Engineer: The target is a transmembrane protein from Apioideae: MASFHSHLLTVLLVSSFYFCTLGSLDSLLEIYGLPRGLFPQNVKSYSLDQDNILKIELEAPCLVMFETYVFYEKVVRANLTERKLLGVKGLSNKELFIWLPVNAVVVNYPTAGVVMFDITVANKTIPLSHFEKPPSCRSEGQMPLKPREGGSGVWI

The starting binder is: MNDFPFSKEAFEFLDRQREEYEREFEERRRELEEEYGDPEAAQELAEDFQRDSEEFDRRKREFYRNQ

Analyst: All structures and binding outcomes here are computed predictions, not measurements.

Engineer: Can the binder with Asn2Ser and Leu14Met out-bind the starting design?

Analyst: Yes, by a wide predicted margin, so it becomes the running best. The start has no reliable placement on the target. Now binder Ser2 hydrogen-bonds backbone to backbone with target Thr125, while the flexible, nonpolar Met14 lies against target Phe97 and Ile98. Either replacement could be responsible.

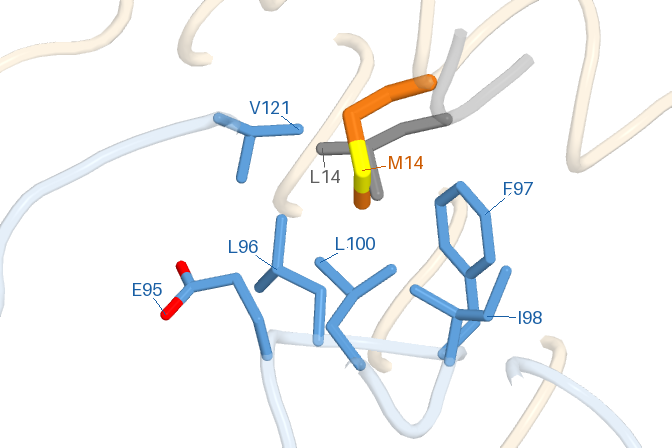
Leu14Met near target Phe97 and Ile98, with the old side chain gray, the new one orange and target residues blue. In every panel, a dashed line is a polar contact in that particular model; the discussion ignores those that don't recur across predictions.

Engineer: Do Met1Arg, Ala10Val and Glu24Lys reduce the binder's affinity?

Analyst: No, predicted affinity stays about level, and the running best stands. Valine meets target Val121 as alanine does, while Arg1 and Lys24 hardly engage the target. The binder shifts, trading polar contacts near its N-terminus for new packing, which may even out.

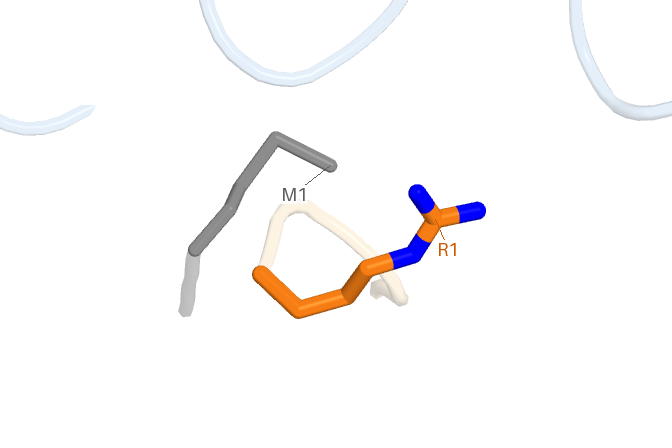
Met1Arg, with the old binder laid onto the new pose.

Engineer: Would Arg28Phe with Phe49Tyr count as affinity-maturing?

Analyst: No, the pair erodes predicted affinity. Binder position 28 leaves target Trp155 and Ile156 for Lys146, while Tyr49 keeps the contact with target Phe97. The pose moves and backbone hydrogen bonds to target Asn123 and Thr125 are lost, a possible cause.

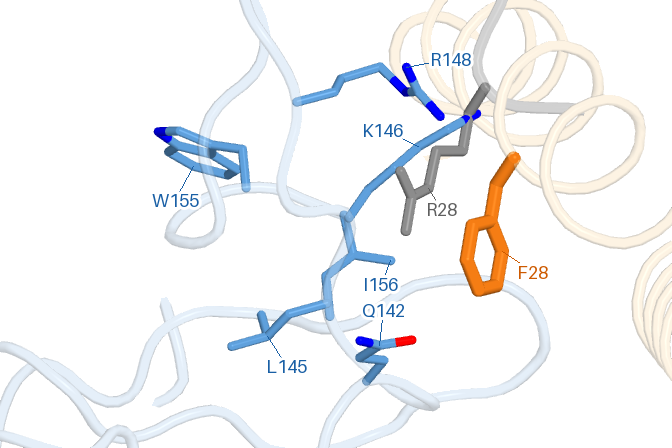
Arg28Phe near target Lys146, Trp155 and Ile156.

Engineer: Which direction does binding move with Met1Leu, Arg18Lys, Leu45Ala and Phe49Ile?

Analyst: Downward, in the prediction. Binder positions 1 and 18 keep their partners, but Ala45 gives up a faint touch on target Trp155, and Ile49 loses target Phe97. That missing aromatic pairing is a plausible cost.

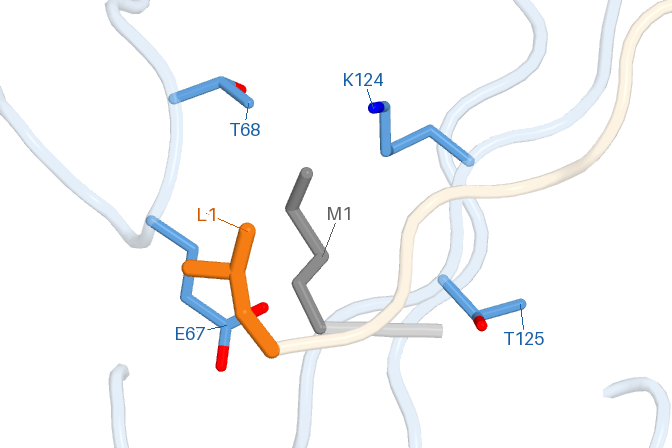
Met1Leu near target Glu67 and Thr68.

Engineer: After Phe6Leu, Glu31Asp, Phe49Gly and Arg59Lys, does the binder bind more or less avidly?

Analyst: Far less avidly, the prediction suggests, with no dependable pose. In the running best, Phe6 and Phe49 cover target Leu96 and Phe97, while Glu31 and Arg59 form salt bridges with target Arg148 and Glu95. Shorter side chains may not reach, and glycine may loosen the second helix.

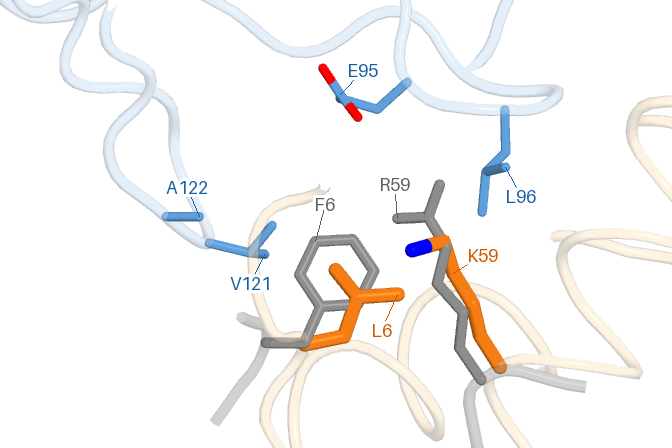
Phe6Leu and Arg59Lys near target Glu95, Leu96 and Ala122.

Engineer: Is the combination of Met14Leu, Glu26Arg, Pro39Tyr and Ala46Ser neutral for binding?

Analyst: No, it is predicted to be very detrimental, leaving the placement uncertain. Of the binder residues replaced, only Met14 steadily touches the target, at Phe97 and Ile98. That makes it a suspect, though the other replacements could disturb the fold.

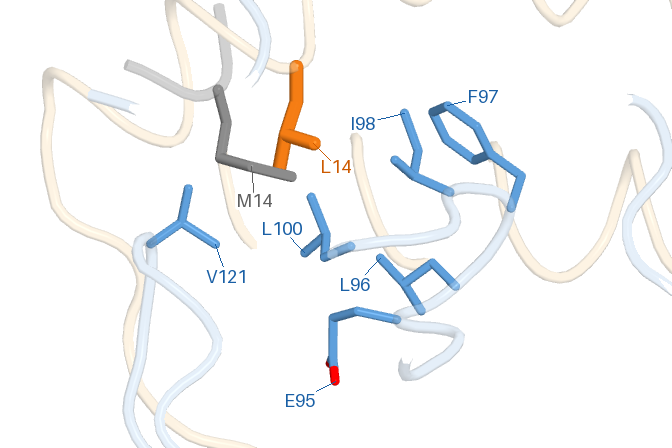
Met14Leu near target Phe97 and Ile98.

Engineer: Can the variant with Met1Gln and Ser2Asn out-bind the running best?

Analyst: No, it is predicted to fall short. Binder Gln1 loses target Glu67, and Asn2 only grazes target Thr125, where serine makes hydrogen bonds. The pose shifts and the backbone bond to target Asn123 goes too, suggesting a looser N-terminal loop.

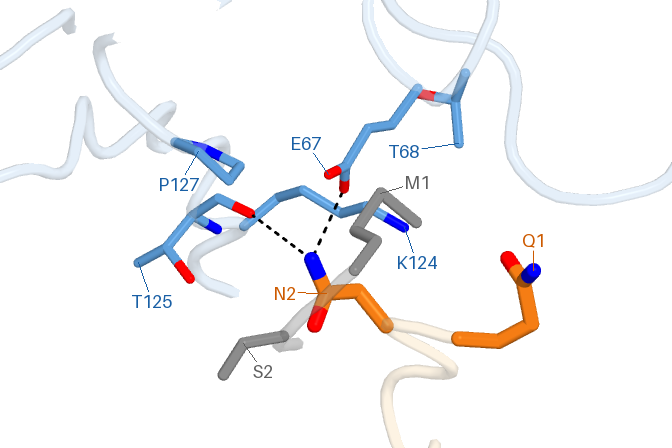
Ser2Asn and Met1Gln near target Glu67, Lys124 and Thr125.

Engineer: Do Ser2His, Phe4Tyr and Arg18Tyr reduce affinity?

Analyst: Yes, modelled affinity drops. Both tyrosines preserve existing contacts, but binder His2 loses the hydrogen bonds to target Thr125, and binder Phe13 leaves target Val121. As in the previous step, a small serine may fit that loop better.

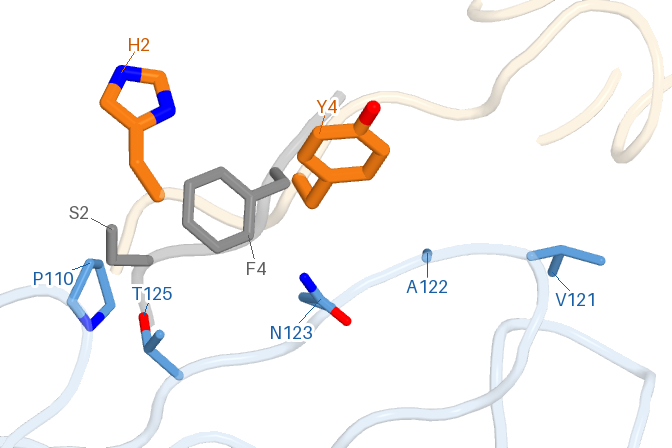
Phe4Tyr and Ser2His near target Asn123 and Thr125.

Engineer: Would Ala10Ile, Arg18Ser and Asp52Val mature affinity?

Analyst: No, they sharply erode predicted affinity, and no trustworthy pose remains. Valine cannot reproduce binder Asp52's salt bridge with target Lys94. Serine offers target Phe97 less surface than arginine, and isoleucine might crowd target Val121, but these effects cannot be separated.

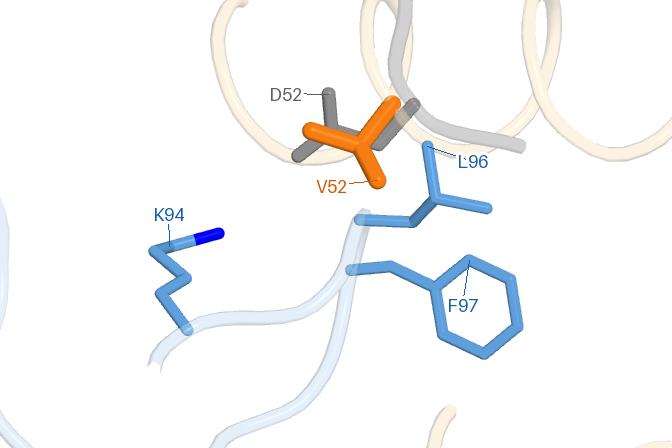
Asp52Val, laid onto the earlier pose, near target Lys94, Leu96 and Phe97.

Engineer: Which way does binding move with Phe4Leu, Glu24Leu, Asp48Arg and Ser53Leu?

Analyst: Upward, as computed, and this becomes the running best. Binder position 4 exchanges its backbone bond with target Asn123 for packing against target Glu95, Ala122 and Lys124. Previously near-idle binder positions engage: Leu24 with target Ile156, Arg48 with target Gln142, and Leu53 with target Phe97. Broader nonpolar coverage may outweigh the polar contacts lost near the binder's N-terminus.

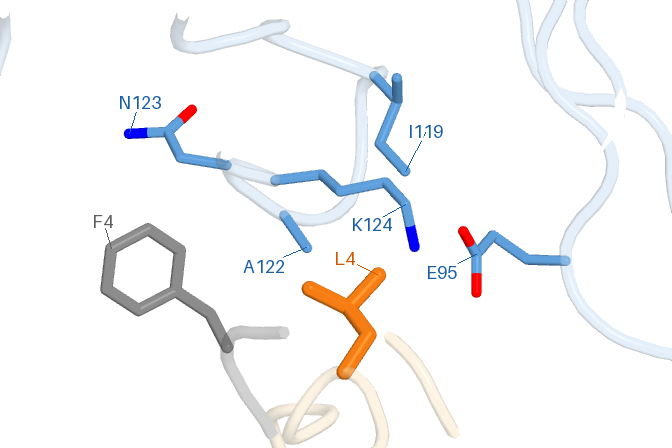
Phe4Leu near target Glu95, Ala122 and Lys124, with the old binder laid onto the new pose.

Engineer: After Phe13Tyr and Glu33Leu, is binding more or less avid?

Analyst: Apparently neither; predicted binding looks unchanged, so the running best stays. Binder Tyr13 keeps target Val121 and adds Leu100 without evident benefit. Binder position 33 has no lasting contact either way.

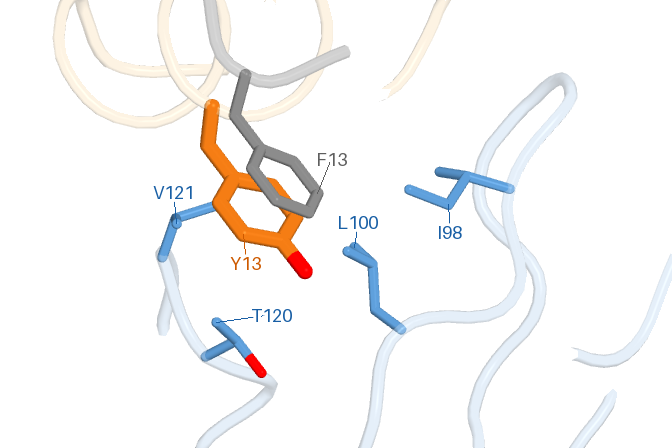
Phe13Tyr near target Leu100 and Val121.

Engineer: Are Leu4Phe, Met14Leu, Glu33Leu and Leu53Phe neutral together?

Analyst: No, they are detrimental in the prediction. Binder Phe4 merely brushes target Asn123, losing leucine's packing, and binder Leu14 lacks methionine's contact with target Leu96. Either loss could matter. Binder Phe53 still meets target Phe97, and position 33 stays uninvolved.

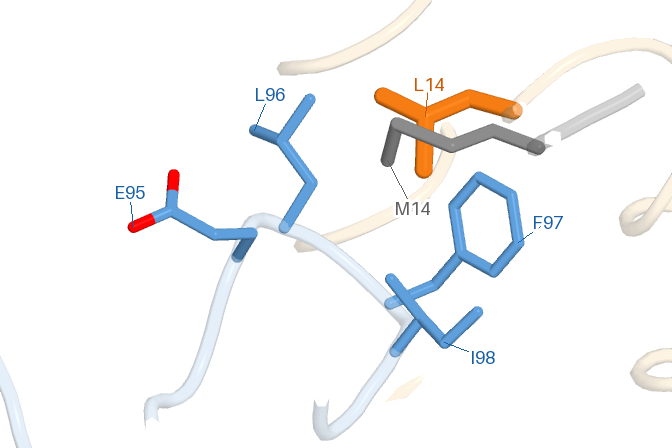
Met14Leu near target Leu96, Phe97 and Ile98.

Engineer: Can a variant with Phe6Asp, Ala10Gly, Phe25Tyr and Arg28Glu out-bind the running best?

Analyst: No, it is predicted to fall far short, with no clear docking position. The original residues rest against nonpolar target residues Leu96, Val121, Leu145 and Ile156, and binder Arg28 also hydrogen-bonds to the backbone of target Lys146. Acidic side chains probably suit those surfaces poorly, and glycine may weaken the first helix.

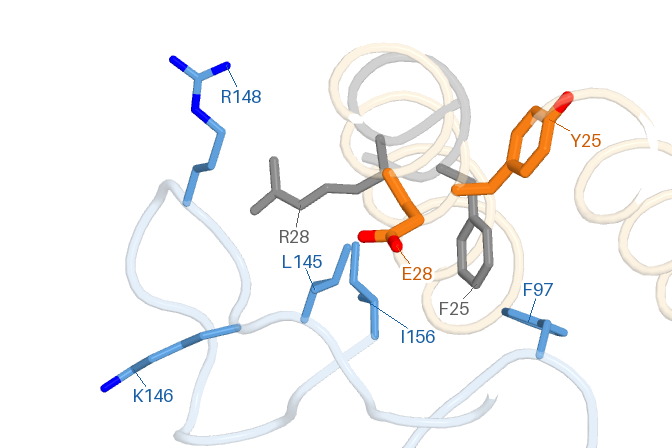
Arg28Glu and Phe25Tyr, laid onto the earlier pose, near target Leu145, Lys146 and Ile156.

Engineer: Do Tyr21Arg, Arg23Tyr and Arg28Tyr reduce affinity?

Analyst: Yes, computed affinity falls steeply, and the pose is unresolved. Binder Tyr21 lies against target Phe97, Ile98 and Ile156, where a charge may be unwelcome. Replacing binder Arg28 again risks its hydrogen bond, while Arg23 has no stable contact to lose.

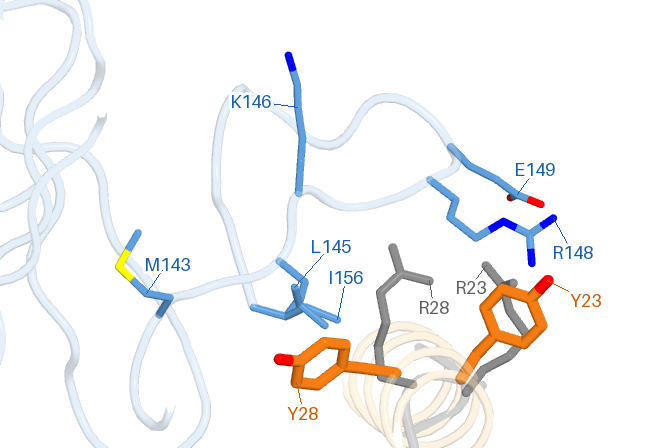
Arg28Tyr and Arg23Tyr, laid onto the earlier pose, near target Leu145, Lys146 and Arg148.

Engineer: Would Phe13Tyr, Tyr21Ala and Arg65Ala be considered affinity-maturing?

Analyst: Yes, they mature predicted affinity, giving a new running best. Binder Tyr13 adds target Thr120, Ala21 retains only target Phe97, and position 65 stays off the interface. Binder Phe25 leaves target Ile156, but binder Glu20, Leu24 and Leu45 gain target Val154, Lys146 and Leu145, respectively. Less bulk at 21 may let this target loop settle against the helices, although no variant tests that alone.

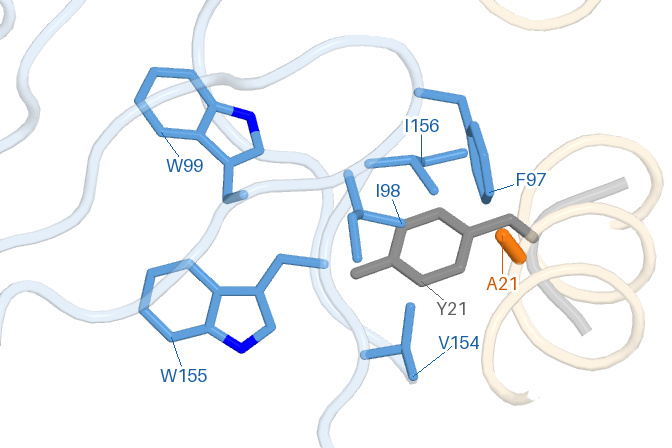
Tyr21Ala near target Phe97, Ile98 and Ile156.

Engineer: Where does binding go with Leu24Glu, Glu33Leu, Phe49Leu and Ala65Glu?

Analyst: Steeply downward, by prediction. Binder Glu24 loses leucine's hold on target Lys146, Pro147 and Ile156. Binder Leu49 only skims target Phe97 and misses Ile156, while binder positions 33 and 65 remain uninvolved. The pose shifts and binder Arg28 loses its hydrogen bond, plausibly because that nonpolar support is gone.

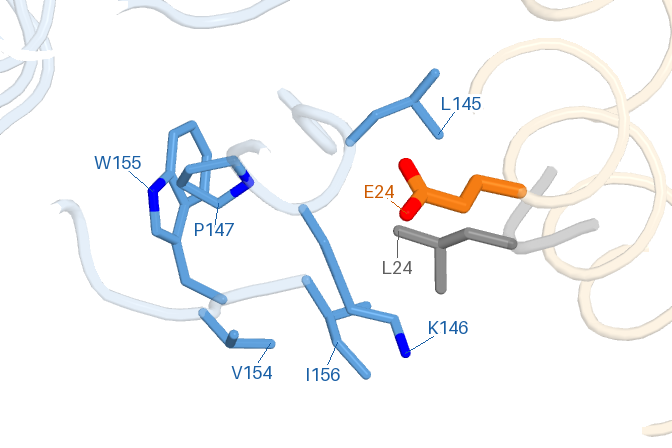
Leu24Glu near target Lys146, Pro147 and Ile156.

Engineer: After Gln17Trp, Glu20His and Leu24Glu, does the binder hold on more or less avidly?

Analyst: Much less avidly, as modelled. Binder Glu24 gains a salt bridge with target Arg148 and keeps Ile156, yet loses Lys146 and Pro147. Binder Trp17 drops target Ile98, and His20 scarcely reaches target Val154. The new charge pair apparently cannot repay the lost packing.

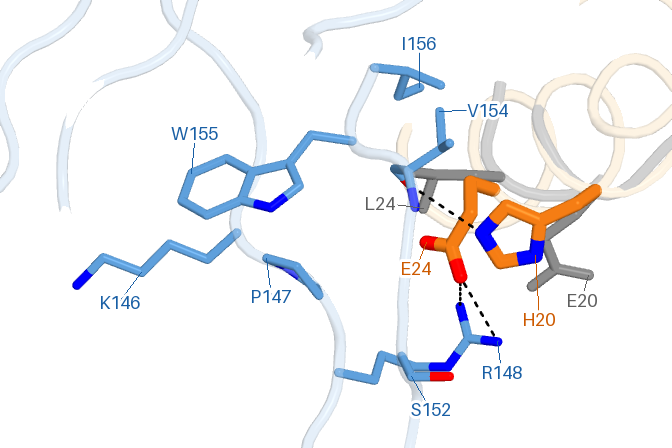
Leu24Glu and Glu20His near target Arg148, Val154 and Ile156.

Engineer: Are Glu20Asp, Leu24Phe and Arg59Glu neutral as far as binding goes?

Analyst: No, they are expected to be highly detrimental. Binder Phe24 meets target Arg148 and Trp155 instead of leucine's partners, the shorter Asp20 misses target Val154, and Glu59 nearly loses target Leu96. Binder Arg28's hydrogen bond and Glu35's salt bridge with target Arg148 also vanish. Shape may matter at 24 as well as hydrophobicity.

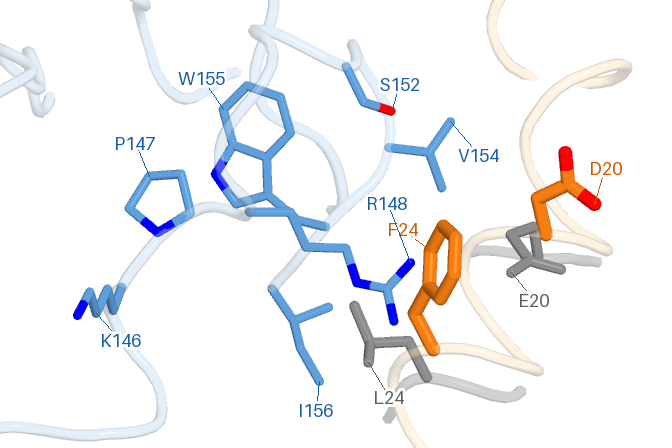
Leu24Phe and Glu20Asp near target Arg148, Val154 and Trp155.

Engineer: Which design comes out best overall?

Analyst: The one carrying Asn2Ser, Phe4Leu, Phe13Tyr, Leu14Met, Tyr21Ala, Glu24Leu, Asp48Arg, Ser53Leu and Arg65Ala. It is predicted to bind far better than the start, with a confidently modelled interface.

Its sequence is: MSDLPFSKEAFEYMDRQREEAERLFEERRRELEEEYGDPEAAQELAERFQRDLEEFDRRKREFYANQ

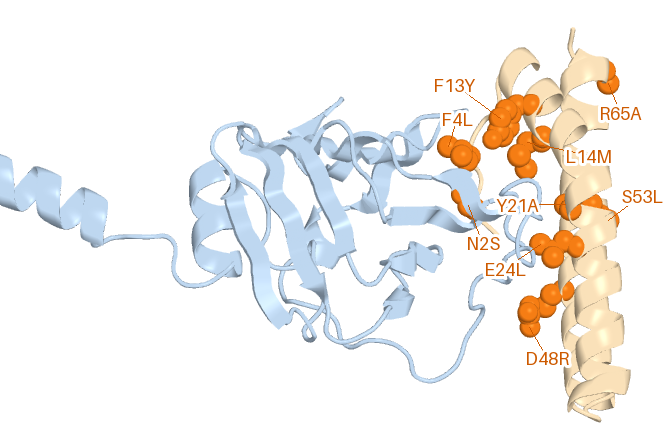
The final complex, with the target pale blue, the binder pale orange and side chains that differ from the start as orange spheres.

Engineer: What does this target want from a binder?

Analyst: The predictions favor nonpolar cover for target Leu96, Phe97 and Ile98, supplied by binder Met14, Leu53 and aromatic rings at 6, 49 and 56. Beside that patch, binder Asp52 pairs with target Lys94. Along target residues 120 to 124, the favored binder has a small Ser2, an aliphatic Leu4 and an aromatic residue at 13.

Against the target's C-terminal loop, they favor binder Leu24, a small residue at 21, and Arg28 bonding to the backbone of target Lys146, with binder Glu27 and Glu35 balancing target Arg148.

They disfavor glutamate or phenylalanine at binder position 24, leucine at 14, smaller side chains at 49, and giving up Arg28 or Asp52. Because every step combines replacements, each of these preferences remains an inference.